# Nanobody edits against an archaeal DUF4198 domain-containing protein

Target, a DUF4198 domain-containing protein from Archaea: MTKIYQGVVGLEIRLDTCQDLAGATSMKIMVQKPDGAEAEWMAAQYNSTMIYYVTVDGDLAESGNYILQSSVEWGNASRHLGESVMLKVYRPYE

Starting nanobody (the binder), numbered sequentially along its chain: DVQLQESGGGLVQAGGSLRLSCAASGSISSFMDVGWWRQAPGKEREFVARINLFGGTYLADSVKGRFTISIDSAENTLALQMNRLKPEDTAVYYCFAIDHREYWGQGTQVTVSS

Here is the predicted structure of the unmutated complex.
């Protein structure tokens, strides 16, 4: 059980979509940052229901609460949004 | 800045086999996702197969049991072994990779004659 500190790179984030990912044409993680800015991270398939993303510089630059939500599409315009989850990112020494 | 180049396409009779390769300018095994998509004339691009960073493989139902995807670390290539080919497999096949951007090859034509 480890706190996540701002600026960390190489953090593997996994989200369970609770959907069978067979045939998915797009897998993304929608991100609302602590300042309210929005981003989309291009995700990859971890297993039959989970997607994942590995963070790079800038992705977790702010401390605070990041709201993450999976977005999966299948080629016939089917789309599923997963449950929102919160990732708390701490300032150094907290 | 990553370049992907497919090879191995061609004309083959139904029931035959073909092996596609994709060479990458960076390490092929370091992508979060590498794989193959295909596009037949007049159709949308469709998923064929992928390998994730952990070596897990996933194939479309239409090719399961006939196609195998693999990485050759020594050659730094992604391969697609296609067996028991059908005319429906006729398409341009694209190599695809993700780390934080999408990368696509130029495509290689596979034609399966009846």
């Amino acid at each position: 059980m480890t706190k996540i500190y701002q600026g960390v790179v190489g953090l593997e984030i996994r989200l369970d979509t609770c959907q069978d990912l067979a045939g998915a044409t797009s897998m993304k993680i929608m991100v609302q940052k602590p300042d309210g800015a929005e981003a989309e991270w291009m995700a990859a398939q971890y297993n039959s229901t989970m997607i994942y993303y590995v963070t790079v510089d800038g992705d977790l630059a702010e401390s605070g609460n990041y709201i993450l939500q999976s977005s999966v599409e299948w080629g016939n315009a089917s789309r599923h949004l997963g449950e929102s989850v919160m990732l708390k990112v701490y300032r150094p020494y907290e | 800045d990553v370049q992907l180049q497919e090879s191995g396409g061609g004309l083959v009779q139904a029931g035959g086999s073909l092996r596609l390769s994709c060479a990458a300018s960076g390490s092929i095994s370091s992508f979060m996702d590498v794989g193959w998509w295909r596009q037949a004339p007049g159709k949308e691009r469709e998923f064929v197969a992928r390998i994730n960073l952990f070596g897990g493989t996933y194939l479309a139902d239409s090719v399961k049991g006939r196609f195998t995807i693999s990485i050759d670390s020594a050659e730094n290539t992604l391969a697609l072994q296609m067996n028991r080919l059908k005319p429906e497999d006729t398409a341009v096949y694209y190599c695809f990779a993700i780390d934080h951007r999408e990368y696509w090859g130029q495509g290689t034509q596979v034609t399966v004659s009846s």

All structures and binding outcomes here are computational predictions, and none has been measured.

## D to A at position 99

Binder D99, in CDR3, has no steady contact with the target. With alanine there, predicted binding is essentially unchanged, so the starting sequence remains the working design. A99 only grazes target M42, while neighboring binder H100 loses its hydrogen bond and packing with target Y53. Neither the aspartate nor those contacts appear essential.

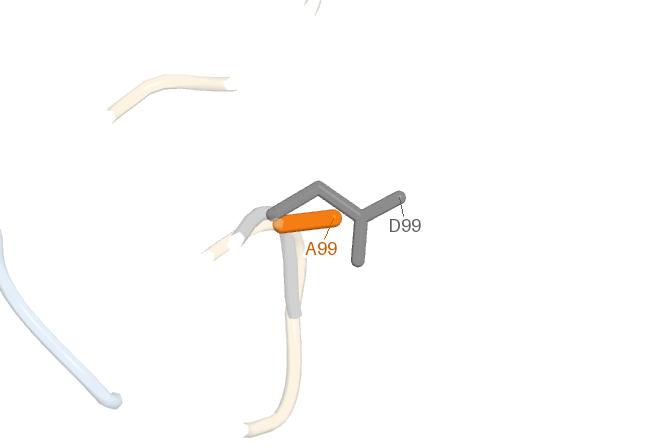
D to A at position 99, old side chain gray and new orange, with no target residue (otherwise blue) close enough to draw. Dashes in these pictures mark polar contacts in a single prediction; the description keeps to bonds found in a majority of the models.

## N to R at position 52, R to L at position 101

Binder N52, in CDR2, hydrogen-bonds to the backbone of target Q45 and Y46, while R101, in CDR3, just brushes target M42. The calculation strongly disfavors this candidate and finds no reliable pose. A long arginine may not fit where a short amide meets the backbone, though the two edits cannot be separated.

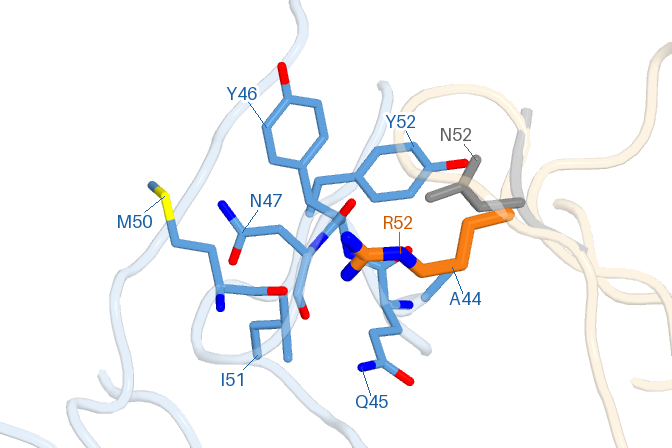
N to R at position 52, overlaid on the working design's pose, near target Q45, Y46 and Y52.

## L to S at position 53, E to V at position 102

Binder L53, in CDR2, packs against target Y52 and makes a backbone hydrogen bond to it. E102, in CDR3, rests on target M42. Predicted binding is greatly reduced, and the placement becomes uncertain. Both replacements are shorter, so either could lose reach to its partner.

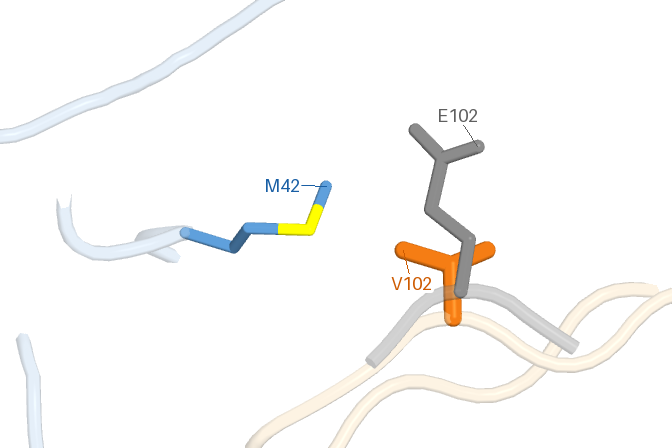
E to V at position 102, overlaid on the working design's pose, beside target M42.

## R to Y at position 50

Binder R50, in CDR2, hydrogen-bonds to the backbone of target A24 and lies against target M27. Tyrosine is strongly disfavored by the calculation, with no dependable pose. A rigid ring probably cannot reproduce arginine's combination of a flexible stem for packing and a tip that donates hydrogen bonds.

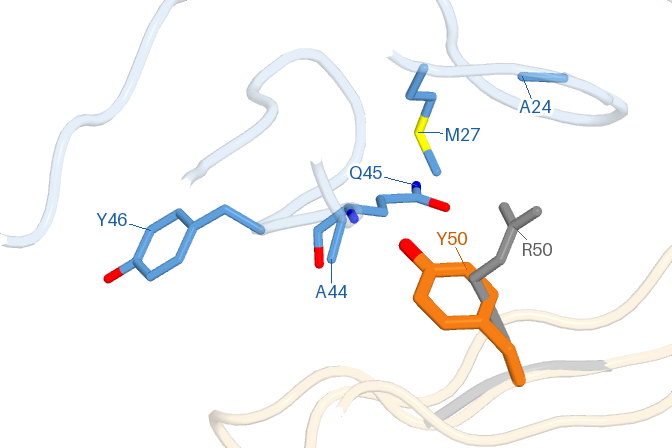
R to Y at position 50, overlaid on the working design's pose, near target A24, M27 and Q45.

## F to L at position 54, R to Y at position 101

Binder F54, in CDR2, packs against target E12, Y46 and Y52, whereas R101 has only its glancing contact with target M42. This pair reduces predicted binding and leaves the pose unresolved. Leucine stays hydrophobic but lacks a flat face for the two tyrosines, which may matter, although Y101 could also contribute.

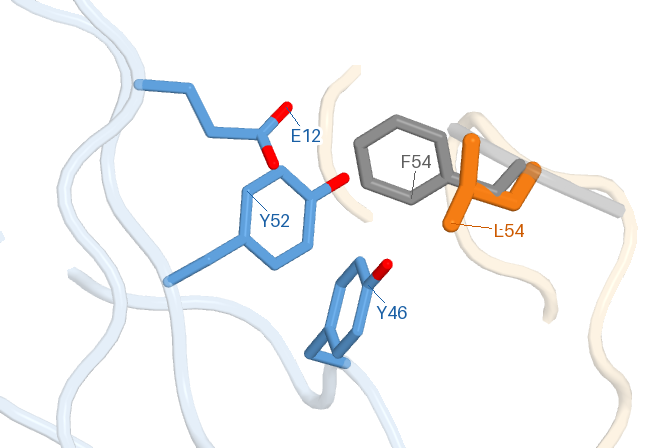
F to L at position 54, with target E12, Y46 and Y52.

## F to Y at position 54, D to R at position 99

The ring of binder F54 sits against target E12, Y46 and Y52, and D99 has no regular partner. Predicted binding stays about level, and the working design is retained. Y54 preserves the packing and adds a hydrogen bond to target E12. R99 skims target Y53, which binder H100 no longer packs against. The new bond may merely repay the cost of taking water away from the polar groups.

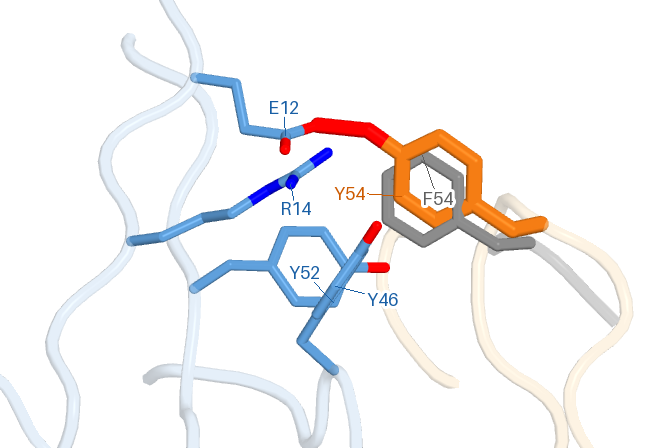
F to Y at position 54, with target E12, R14, Y46 and Y52.

## R to P at position 50

Binder R50 spans target M27 and the backbone of A24. With proline, predicted binding is sharply reduced and no trustworthy pose emerges. Proline has neither the reach nor a hydrogen-bond donor, and it may also distort the strand leading into CDR2.

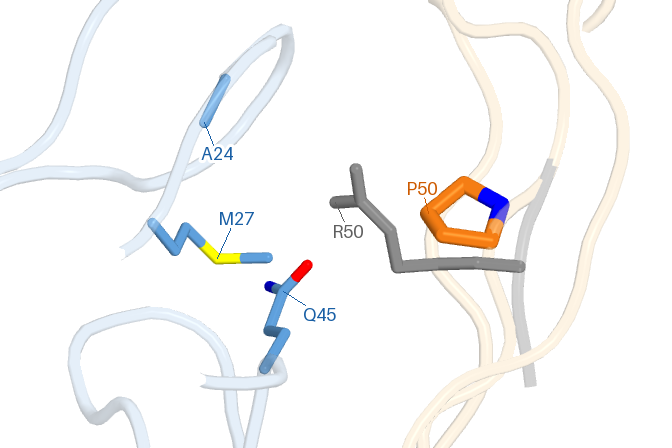
R to P at position 50, overlaid on the working design's pose, near target A24, M27 and Q45.

## R to N at position 50

This candidate also replaces the binder arginine that contacts target A24 and M27. The calculation disfavors it, though less severely than tyrosine or proline. The pose is again uncertain. Asparagine can donate hydrogen bonds, but it is uncharged and probably too short to reach the same backbone.

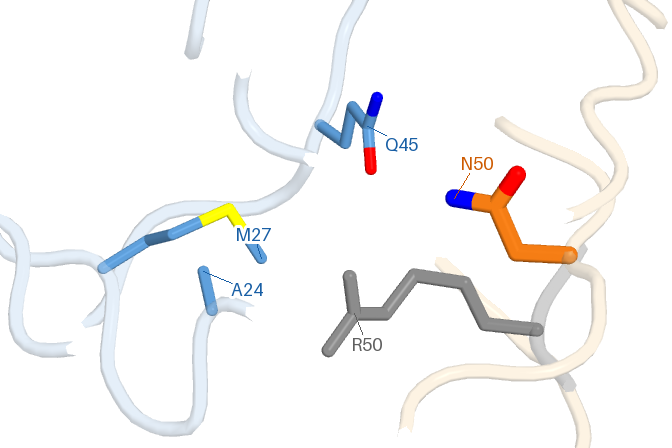
R to N at position 50, with target A24, M27 and Q45.

## L to N at position 53, F to S at position 54

Binder L53 and F54 both lean on target Y52, and F54 also meets E12 and Y46. Predicted binding is reduced, with no settled arrangement of the complex. Two small polar side chains likely leave the target's tyrosines poorly covered, but their separate effects are unknown.

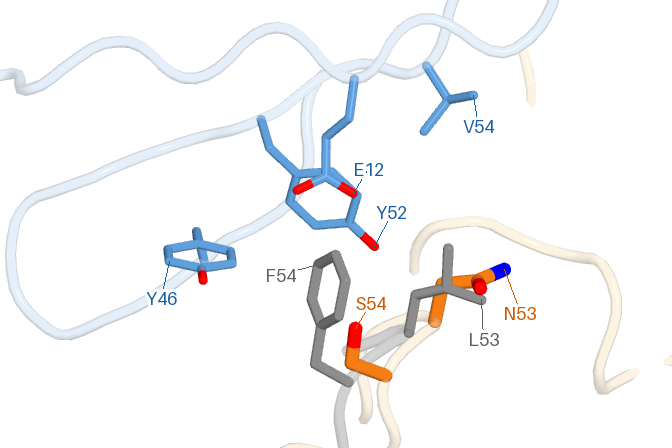
L to N at position 53 and F to S at position 54, with target E12, Y46, Y52 and V54.

## D to F at position 33, H to M at position 100

Binder D33, in CDR1, sits against target A44. H100 hydrogen-bonds to target Y53 and packs against Y53 and V56. The pair is heavily disfavored by the calculation and cannot be placed reliably. H100 has already lost its Y53 contacts without penalty, so crowding by F33 is a plausible cause, though M100 is not ruled out.

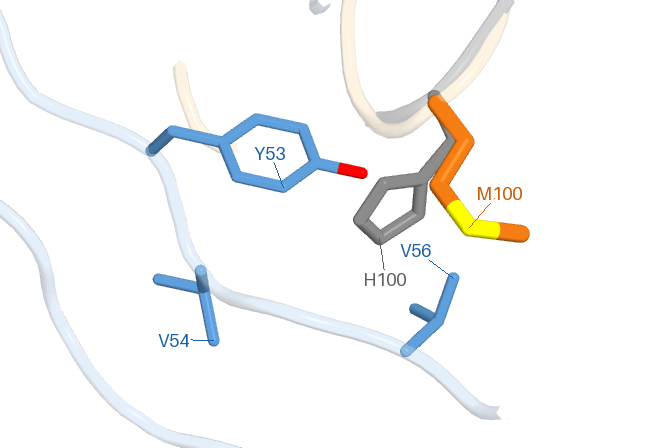
H to M at position 100, overlaid on the working design's pose, near target Y53, V54 and V56.

## R to Q at position 50, L to Y at position 53

Binder R50 engages target A24 and M27, and L53 engages target Y52. A large reduction in predicted binding follows, without a credible pose. Glutamine lacks arginine's charge and full length. The earlier replacements at 50 suggest that this could suffice, leaving the effect of Y53 in the binder unclear.

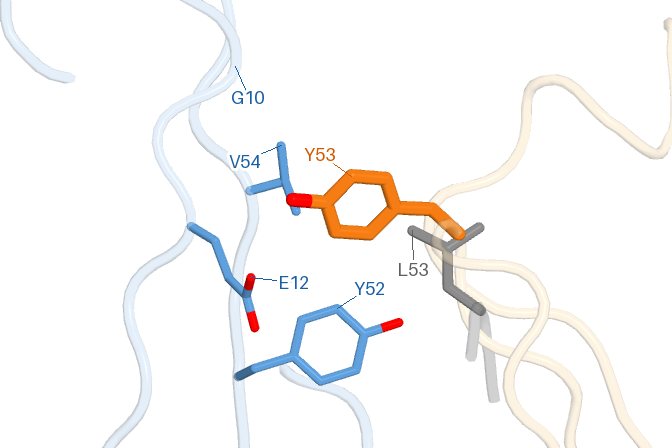
L to Y at position 53, with target G10, E12, Y52 and V54.

## L to E at position 53, F to L at position 54

Together, binder L53 and F54 cover target Y52, with F54 extending to E12 and Y46. The calculation strongly disfavors this candidate, and its pose is indeterminate. The ring is lost again, and a negative charge near target E12 could add repulsion.

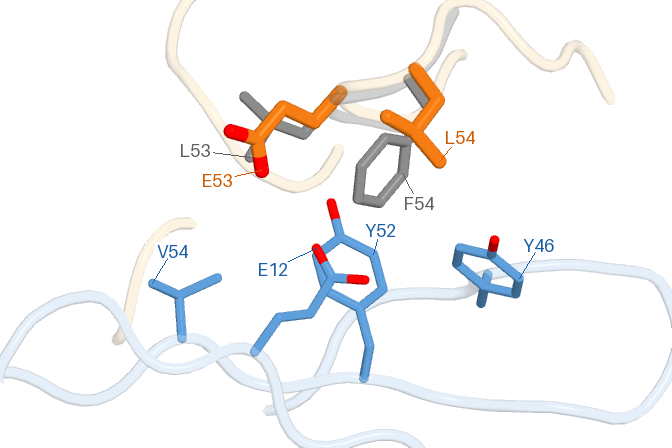
L to E at position 53 and F to L at position 54, with target E12, Y46, Y52 and V54.

## G to T at position 55, E to S at position 102

Binder G55, in CDR2, makes no lasting target contact, while E102 lies against target M42. Predicted binding is much reduced, and no convincing pose is found. Glycine may allow a turn that threonine strains, or serine may be too short to cover M42.

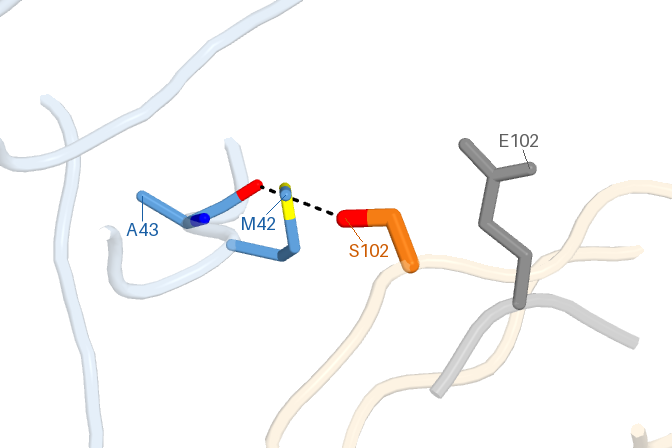
E to S at position 102, with target M42 and A43.

## L to R at position 53, I to L at position 98

Binder L53 has packing and a backbone hydrogen bond with target Y52, and I98, in CDR3, packs against target M42. Predicted binding is greatly improved, and this candidate becomes the working design.

L98 now reaches target A43 and A44 as well as M42. R53 only brushes target Y52 and V54, and binder H100 loses its hydrogen bond to target Y53. Leucine branches farther from the backbone than isoleucine, which may suit this shallow nonpolar patch. Arginine's charge might also complement nearby target E12, although no salt bridge is seen, and neither edit is isolated.

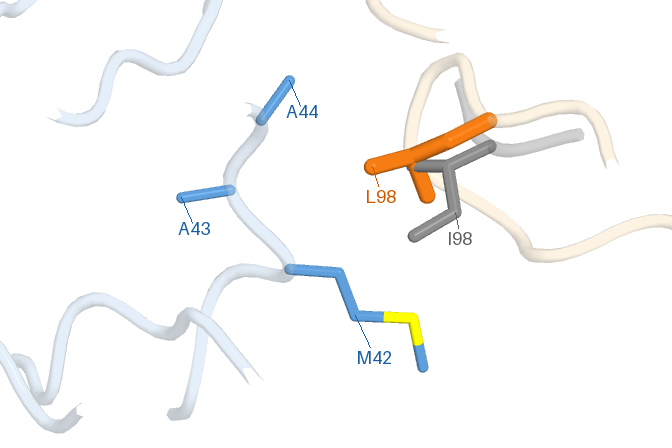
I to L at position 98, with target M42, A43 and A44.

## F to Y at position 54, L to I at position 98

In the working design, binder F54 packs against target E12, Y46 and Y52, and L98 covers target M42, A43 and A44. This combination is disfavored by the calculation and is dropped. Y54 again adds a hydrogen bond to E12, but I98 contacts only M42. Since Y54 was part of a neutral candidate earlier, the narrower packing at 98 is the likelier cause.

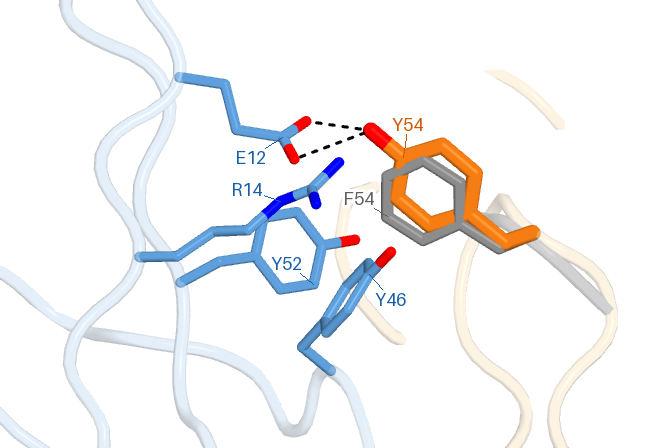
F to Y at position 54, with target E12, R14, Y46 and Y52.

## G to D at position 56, Y to F at position 58

Both binder positions are in CDR2. G56 has no steady partner, while Y58 packs against target Q45 and N47 and hydrogen-bonds to the backbone of Y46. Predicted binding is improved, and both edits join the working design.

F58 keeps the packing without the hydrogen bond, and D56 lightly touches target Y46. Binder N52 gains packing against target Y52, and R53 gains a backbone hydrogen bond to it. The loop may be settling more snugly, through either edit or both.

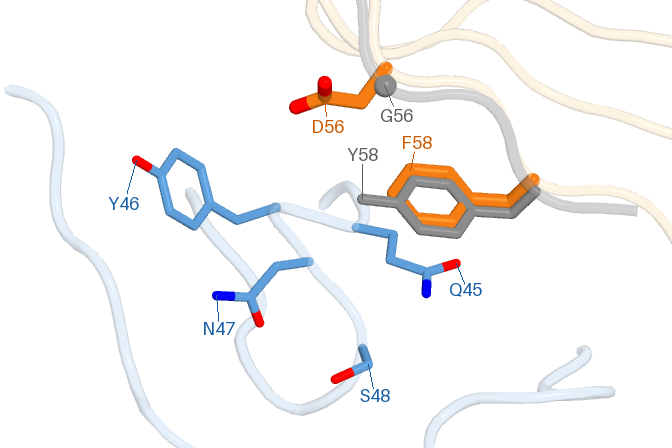
G to D at position 56 and Y to F at position 58, with target Q45, Y46, N47 and S48.

## D to E at position 33

Binder D33 rests against target A44. The calculation favors glutamate, which is carried into the working design. E33 makes only faint contacts with target M27, A44 and Q45, while binder R50 regains packing against M27, which had lapsed. The longer acid may help position that arginine, since its own contacts hardly explain the gain.

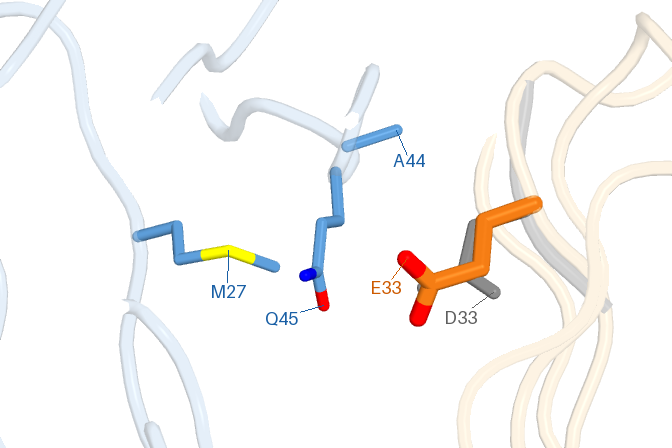
D to E at position 33, with target M27, A44 and Q45.

## R to V at position 50, N to L at position 52

Binder R50 now hydrogen-bonds to target Q45 as well as the A24 backbone, and packs against M27. N52 bonds to the backbone of target Q45 and Y46 and packs against Y52. Predicted binding is severely reduced, with no reliable pose, so the working design stands. Neither nonpolar side chain can supply those hydrogen bonds, which probably accounts for the loss.

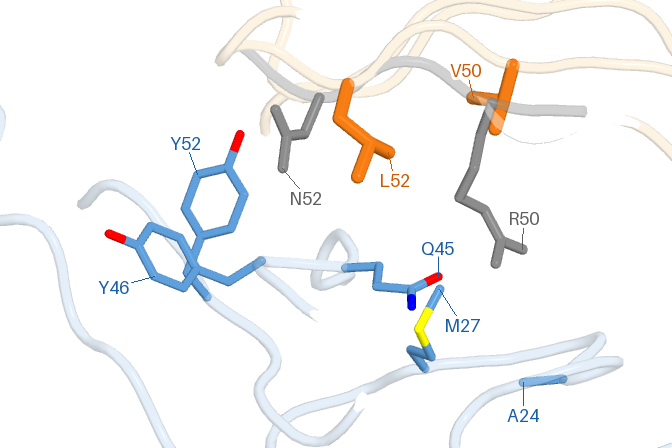
R to V at position 50 and N to L at position 52, with target A24, M27, Q45, Y46 and Y52.

## The final design and what the target favors

The best design carries D to E at position 33, L to R at 53, G to D at 56, Y to F at 58 and I to L at 98. Its predicted binding is greatly improved over the start, and its interface is modelled with confidence.

Final sequence: DVQLQESGGGLVQAGGSLRLSCAASGSISSFMEVGWWRQAPGKEREFVARINRFGDTFLADSVKGRFTISIDSAENTLALQMNRLKPEDTAVYYCFALDHREYWGQGTQVTVSS

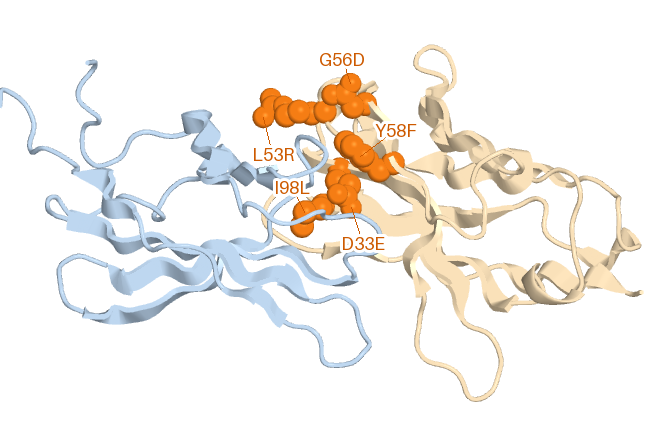
The final complex, with the target pale blue, the binder pale orange and side chains that differ from the start as orange spheres.

The predictions favor a CDR2 that pairs hydrogen bonds with aromatic packing. Binder R50, reaching target A24, M27 and Q45, has the clearest support, since every replacement is disfavored. The evidence from paired edits also favors the small amide N52 against the target's Q45 and Y46 backbone, and an aromatic ring at 54 against Y46 and Y52. R53 lies on target Y52, and the ring at 58 packs against Q45 and N47 without needing a hydroxyl.

Elsewhere in the binder, the calculation favors glutamate over aspartate at 33 and, apparently, leucine at 98 over target M42, A43 and A44. Binder M32 on target Y52, Y53 and V54, and framework W37 on target T25, supply packing that no edit tests. H100 and E102 retain CDR3 contacts with target Y53, V56 and M42, while position 99 is tolerant.

The predictions argue against replacing R50 and, less certainly, against changing N52 or G55, removing the ring at 54, adding one at 33 or shortening E102. An extra hydrogen bond alone does not guarantee improved predicted binding on this surface.